The target is a cold-shock protein from Alphaproteobacteria.

Target sequence: MQKGNVAWFSAGKGFGFITPEGSSEDIYINIKIVRDAGFEALESGQAVGYETGEGQDGRPSVVKLTLL

Starting nanobody (the binder), numbered sequentially along the chain: QVQLVESGGGLVQAGGSLRLSCAASGISASLLVVAWYRQDPGKQRALVARIYPDNNANYDDSVKGRFTISRDNAKNTVHLQMNSLKPEDTAVYYCNALNTDTLEYYWGQGTQVTVSS

Predicted starting complex, target first:
């Protein structure tokens, strides 16, 4: 399980980004992953755990979200 | 049509400062995730700094405390204030933007920054 903080999230647009702990390379998260974890939205600065997988274009995306 | 135009590059001595500007046209900067990337000859572009629509910003470790990214929605521009410049900061700097409504990316043409020792 990787840890990070929400960089930005928009429920209206349906996605956001997480800044991994120890890295500046933010990672995409779709609102479906947030809803699968039982939430409607995320807040900037919120601490989260997550797992990465390949997105549709082969780049890393969050595939599982875990609250800390 | 969406365009990004960088300006503010040039030659500066080590320890000096430069302020890069990325002017957006054809789209409101308030909708954009904007980043500055640098490119060294023969290498892929590397992230320097990124700013989100809520003005939260993220930086590469090598520039933290020296560079500041900011957004001026009234002027439809994003800036990179580069202080305490070092010769290793020499590169072509590119503005990159993500339209958060379409998920479409745009690139500027780049601006050269050269830091002499």
């Amino acid at each position: 399980m990787q840890k990070g903080n929400v960089a930005w999230f928009s429920a209206g647009k349906g996605f956001g980004f997480i800044t991994p702990e120890g890295s500046s390379e933010d990672i995409y998260i779709n609102i479906k992953i947030v809803r699968d974890a039982g939430f409607e939205a995320l807040e900037s600065g919120q601490a989260v755990g997550y797992e990465t997988g390949e997105g549709q274009d082969g780049r890393p995306s969050v595939v599982k979200l875990t609250l800390l | 049509q969406v365009q990004l135009v960088e300006s503010g590059g040039g030659l500066v001595q080590a320890g000096g400062s430069l302020r890069l500007s990325c002017a957006a046209s054809g789209i409101s900067a308030s909708l954009l995730v904007v980043a500055w990337y640098r490119q060294d000859p023969g290498k892929q572009r590397a992230l320097v700094a990124r700013i989100y629509p809520d003005n939260n910003a993220n930086y590469d470790d090598s520039v933290k405390g020296r560079f500041t990214i900011s957004r001026d929605n009234a002027k439809n521009t994003v800036h990179l204030q580069m202080n305490s410049l070092k010769p290793e900061d020499t590169a072509v700097y590119y503005c990159n933007a993500l339209n958060t409504d379409t998920l479409e990316y745009y690139w500027g043409q780049g601006t050269q920054v050269t830091v002499s020792s």

All structures and binding effects described here are predicted by computation, and none is a laboratory measurement.

## Candidate 1: T100W

With T100W in the binder's CDR3, predicted binding is diminished relative to the starting design, which remains the reference. Thr100 packs against target Trp8, Lys13 and Phe15 and hydrogen-bonds to Lys13. Tryptophan keeps only the packing on Lys13 and Phe15, and the binder shifts, probably to accommodate the large ring. Binder Val33 and Tyr37 gain contacts, but CDR2 loses its hold on target Ala7 and Ser44.

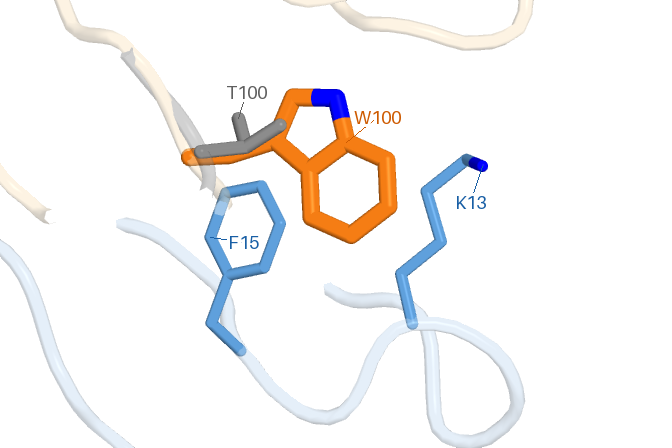
T100W near target Lys13 and Phe15, with the old binder overlaid on the new pose, the old side chain gray, the new one orange and target residues blue. Each close-up shows one of several predicted models, with close polar atoms joined by dashes; the text follows the consensus of the predictions, so the two can differ.

## Candidate 2: T100Y

Predicted binding under T100Y is severely impaired. No reliable pose emerges, so the new contacts are unknown. As with tryptophan, an aromatic ring may be too bulky for the space threonine fills beside target Trp8, Lys13 and Phe15.

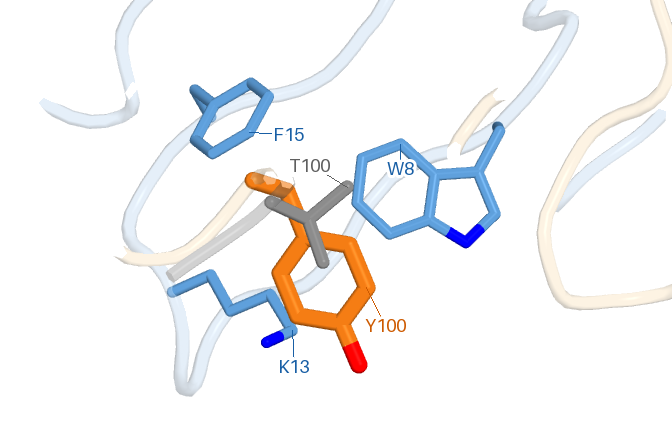
T100Y overlaid on the earlier pose, with target Trp8, Lys13 and Phe15.

## Candidate 3: D54N

D54N is worth a look, because it improves predicted binding and becomes the reference. In CDR2, both aspartate and asparagine pack on target Trp8 and hydrogen-bond to Ser44, so the contacts alone do not explain the gain. A neutral amide of the same shape may be easier to bury beside an aromatic ring.

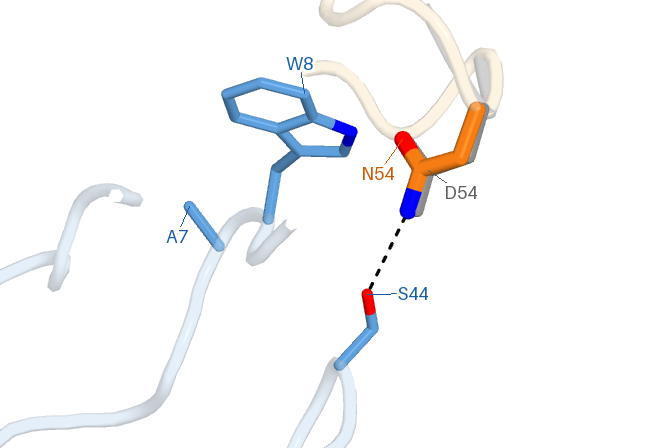
D54N with target Ala7, Trp8 and Ser44.

## Candidate 4: N58L

The N58L mutant shows weaker modelled binding than the reference. Asn58, in CDR2, hydrogen-bonds to target Asp26. Leucine cannot make that bond and rests against target Thr19 instead, an exchange that apparently does not pay.

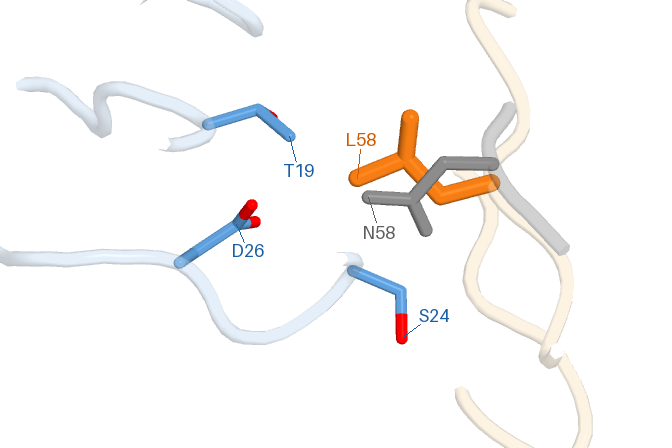
N58L with target Thr19, Ser24 and Asp26.

## Candidate 5: N54Q

Under N54Q, computed binding is much poorer. Glutamine still packs on target Trp8 but loses the hydrogen bond to Ser44. Its extra methylene probably carries the amide out of position.

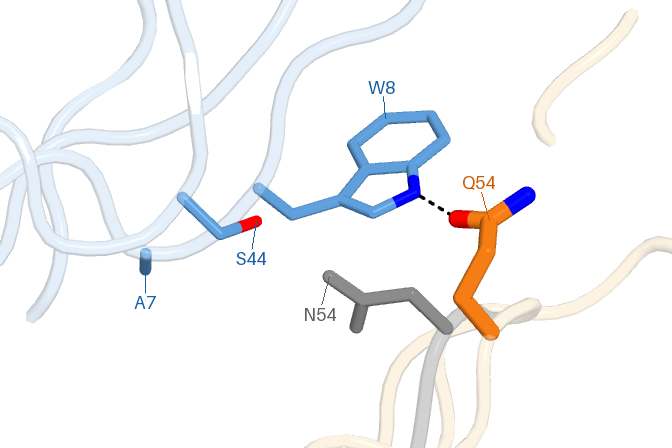
N54Q with target Ala7, Trp8 and Ser44.

## Candidate 6: P53F

P53F deserves attention, because it sharply reduces predicted binding. Pro53, in CDR2, lies against target Trp8, whereas the phenylalanine variant cannot be placed with confidence. The larger ring may crowd the site, or the loop may need proline's rigidity.

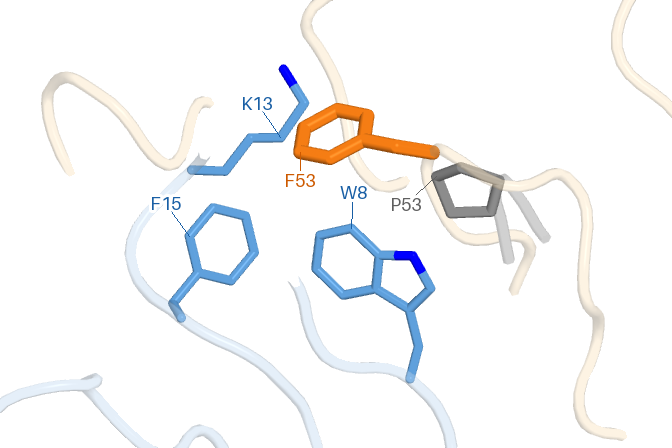
P53F with target Trp8, Lys13 and Phe15.

## Candidate 7: D101Q

With D101Q, predicted binding is greatly diminished. Asp101, in CDR3, forms a salt bridge with target Lys13, which neutral glutamine only grazes. Neighbouring Thr100 also loses its hydrogen bond to Lys13 and its packing on Trp8, while framework Leu47 gains a backbone hydrogen bond to target Glu25. The charge pair appears to hold this part of the loop in place.

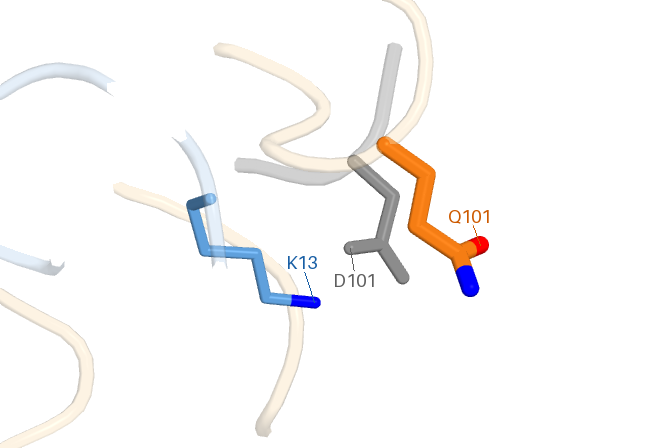
D101Q with target Lys13.

## Candidate 8: N56K

Binding under N56K is predicted to be impaired. Asn56, in CDR2, hydrogen-bonds to the backbone of target Ala7, while lysine merely brushes Ala7 and Ser44. A short amide seems better suited to meeting that backbone than a long, flexible, charged chain.

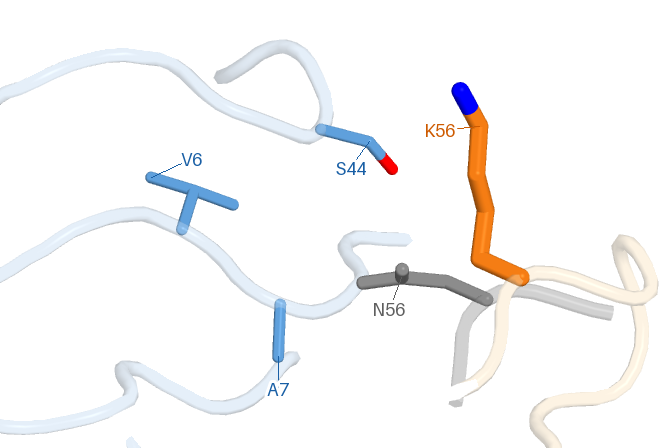
N56K with target Val6, Ala7 and Ser44.

## Candidate 9: N58V

N58V merits a look, because it strengthens modelled binding, and it joins D54N in the reference. Valine gives up the hydrogen bond to target Asp26 and makes only faint contact with Thr19 and Ser24, which does not account for the gain. Since leucine loses the same bond and fares worse, valine's smaller size or its preference for an extended backbone may be what matters.

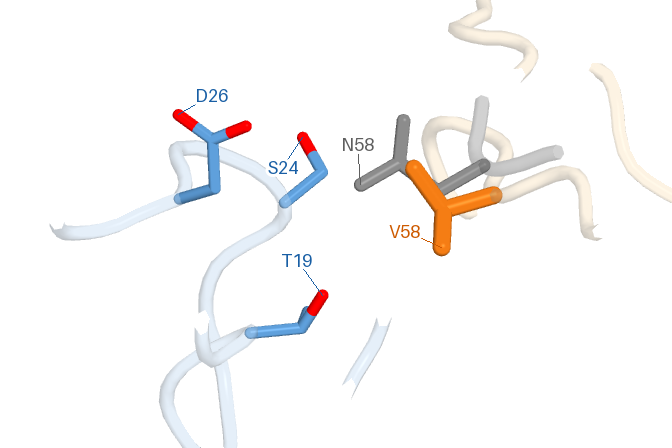
N58V with target Thr19, Ser24 and Asp26.

## Candidate 10: Y52L

The Y52L mutant has far weaker predicted binding. Tyr52, in CDR2, packs against target Ala7, Trp8 and Phe17 and hydrogen-bonds to Asp26. Leucine yields no dependable pose, plausibly because it offers neither the flat ring nor the hydroxyl.

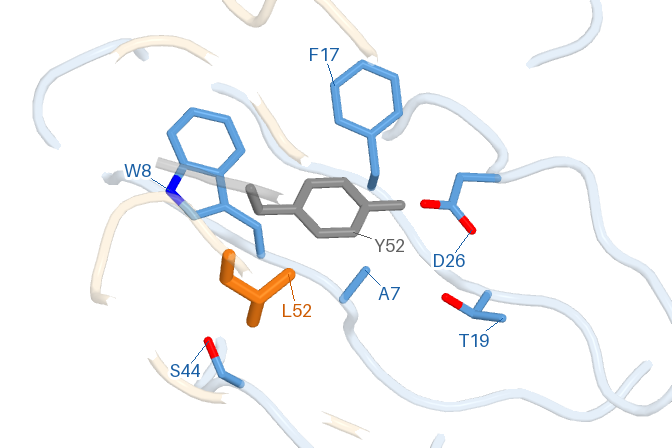
Y52L with target Ala7, Trp8, Phe17 and Asp26.

## Candidate 11: Y52H

Computed binding under Y52H is strongly impaired, again with no trustworthy pose. Histidine is aromatic and can hydrogen-bond, but it is shorter than tyrosine. It probably cannot both cover target Trp8 and Phe17 and reach Asp26.

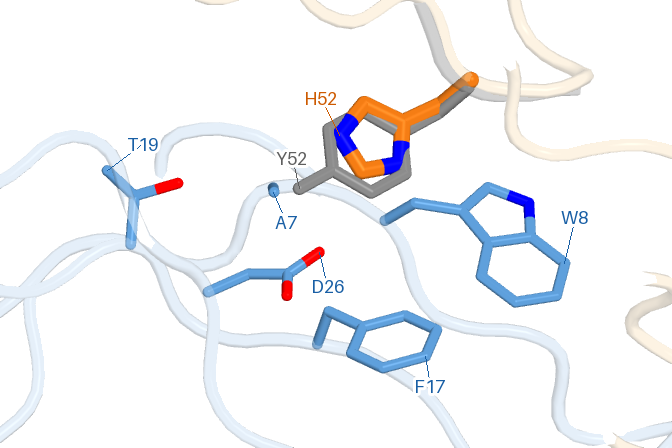
Y52H overlaid on the earlier pose, with target Ala7, Trp8, Phe17 and Asp26.

## Candidate 12: T100Y

T100Y is worth a second look, now alongside D54N and N58V, because it again cuts predicted binding sharply. The complex remains uncertain, suggesting that the CDR2 changes do not help tyrosine replace threonine against target Trp8, Lys13 and Phe15.

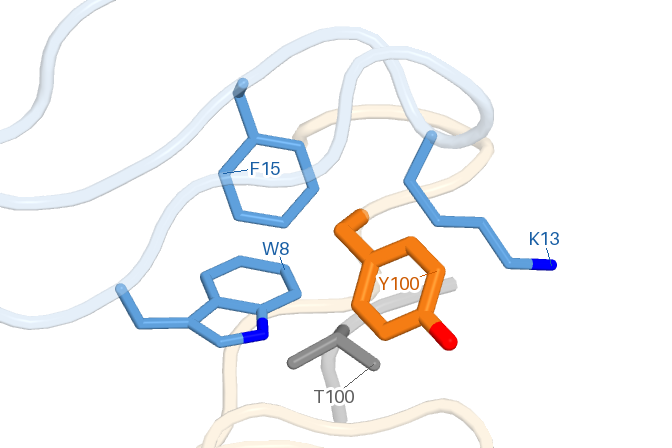
T100Y with target Trp8, Lys13 and Phe15.

## Candidate 13: P53T

With P53T, modelled binding is greatly diminished, and no convincing pose is found. Threonine is close to proline in size, so bulk alone is unlikely to explain both losses at this position. Proline's ring probably shapes CDR2 as well as packing on target Trp8.

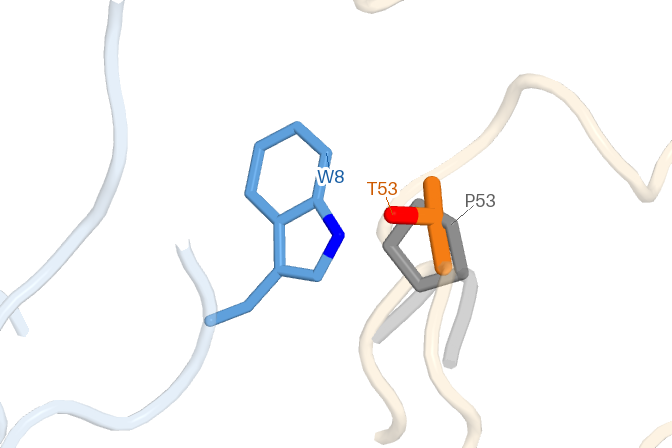
P53T overlaid on the earlier pose, with target Trp8.

## Candidate 14: N54T

Binding under N54T is expected to be much weaker. Like glutamine, threonine keeps the packing on target Trp8 and loses the hydrogen bond to Ser44. That bond seems to require the reach that aspartate and asparagine share.

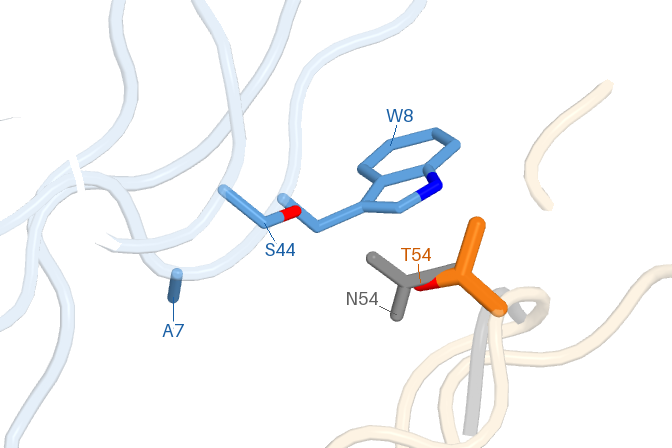
N54T with target Ala7, Trp8 and Ser44.

## Candidate 15: L103E

L103E deserves a look, because it improves predicted binding, and it is carried into the reference. Leu103, in CDR3, packs on target Phe15. Glutamate keeps that contact and also packs against and hydrogen-bonds to Tyr28, likely because it pairs a nonpolar stem with a polar tip. Elsewhere, binder Leu98 gains contact with Phe15, and binder Arg50 loses a hydrogen bond to the backbone of target Ser24.

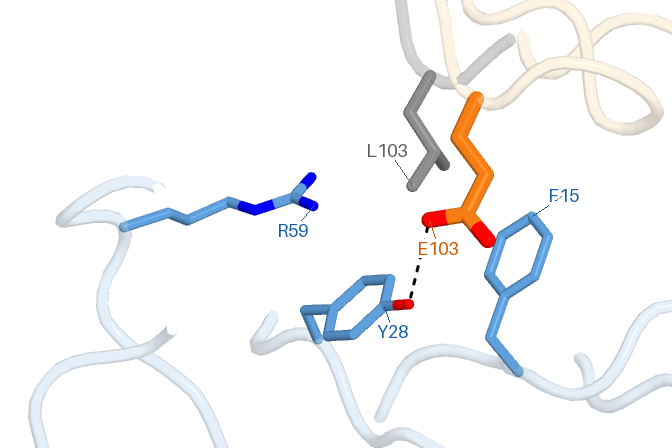
L103E with target Phe15, Tyr28 and Arg59.

## Candidate 16: T100I

The T100I mutant shows reduced predicted binding. Isoleucine retains the packing on target Trp8, Lys13 and Phe15 but has no hydroxyl to bond with Lys13. Binder Val58 gains contact with target Ser24, while binder Arg50, Leu98 and Glu103 lose their packing on target Asp26, Phe15 and Tyr28, respectively. Threonine's hydroxyl therefore seems to matter along with its small size.

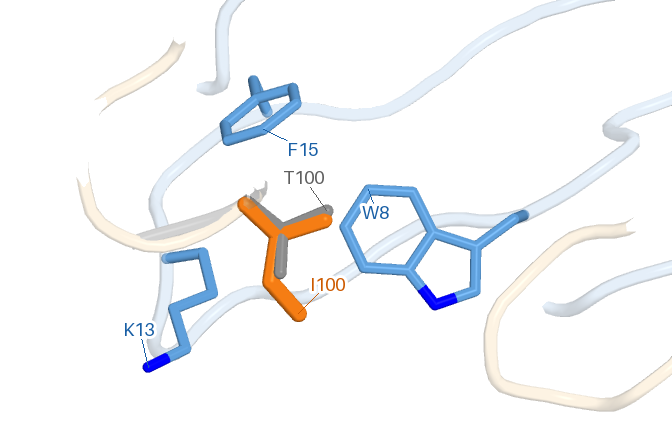
T100I with target Trp8, Lys13 and Phe15.

## Candidate 17: Y105P

Predicted binding under Y105P is roughly preserved, and the reference is unchanged. Tyr105, in CDR3, hydrogen-bonds to target Arg59, whereas proline has no consistent contact with the target. Binder Leu98 also loses its packing on target Phe15, as does Glu103 on Tyr28. The contacts do not explain why these losses cost so little.

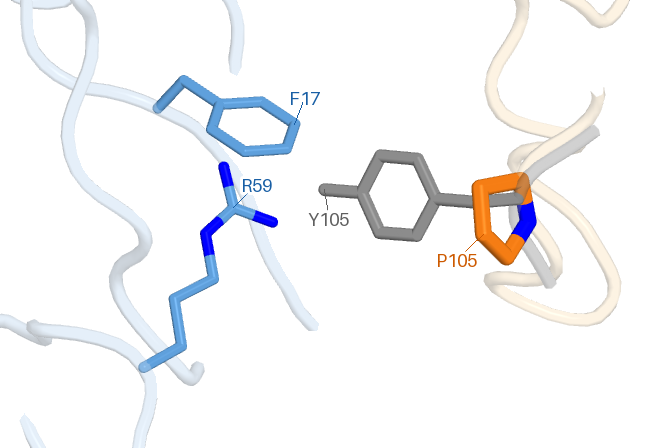
Y105P with target Phe17 and Arg59.

## The final design

The best design is candidate 15, which combines D54N, N58V and L103E. Its interface is modelled with confidence, and its predicted binding is far better than that of the starting design.

Final sequence: QVQLVESGGGLVQAGGSLRLSCAASGISASLLVVAWYRQDPGKQRALVARIYPNNNAVYDDSVKGRFTISRDNAKNTVHLQMNSLKPEDTAVYYCNALNTDTEEYYWGQGTQVTVSS

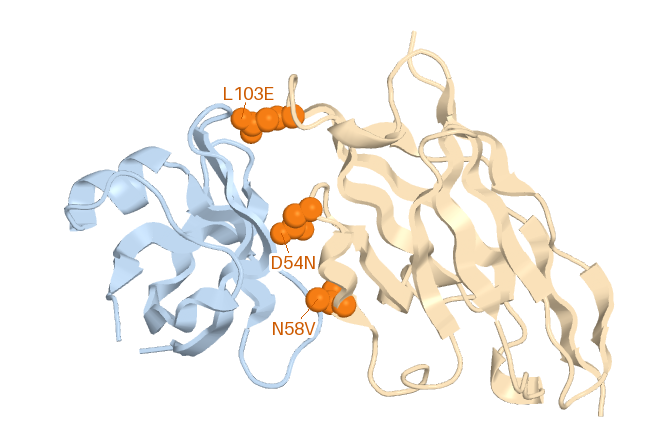
The final complex, with the target pale blue, the binder pale orange and the side chains changed by D54N, N58V and L103E as orange spheres.

## What the target wants

The predictions favor a binder that covers the target's aromatic Trp8, Phe15 and Phe17 and makes precisely placed polar contacts around them. In CDR2, they favor Tyr52 spanning the rings and target Asp26, rigid Pro53 against Trp8, and short amides at 54 and 56 for target Ser44 and the Ala7 backbone. Valine is the preferred residue of those tried at 58, although it contacts little. Binder Arg50 forms a salt bridge with Asp26, but its importance is untested.

In CDR3, the predictions favor small, hydroxyl-bearing Thr100 and negatively charged Asp101, both engaging target Lys13, and Glu103 reaching across target Phe15 to Tyr28. Binder Leu98, also untested, covers Phe15 and Phe17, while the bond from Tyr105 to target Arg59 appears dispensable.

The models argue against replacing Tyr52 or Pro53, altering side-chain length at 54, placing lysine at 56 or leucine at 58, using aromatic or purely nonpolar residues at 100, and removing the charge at 101.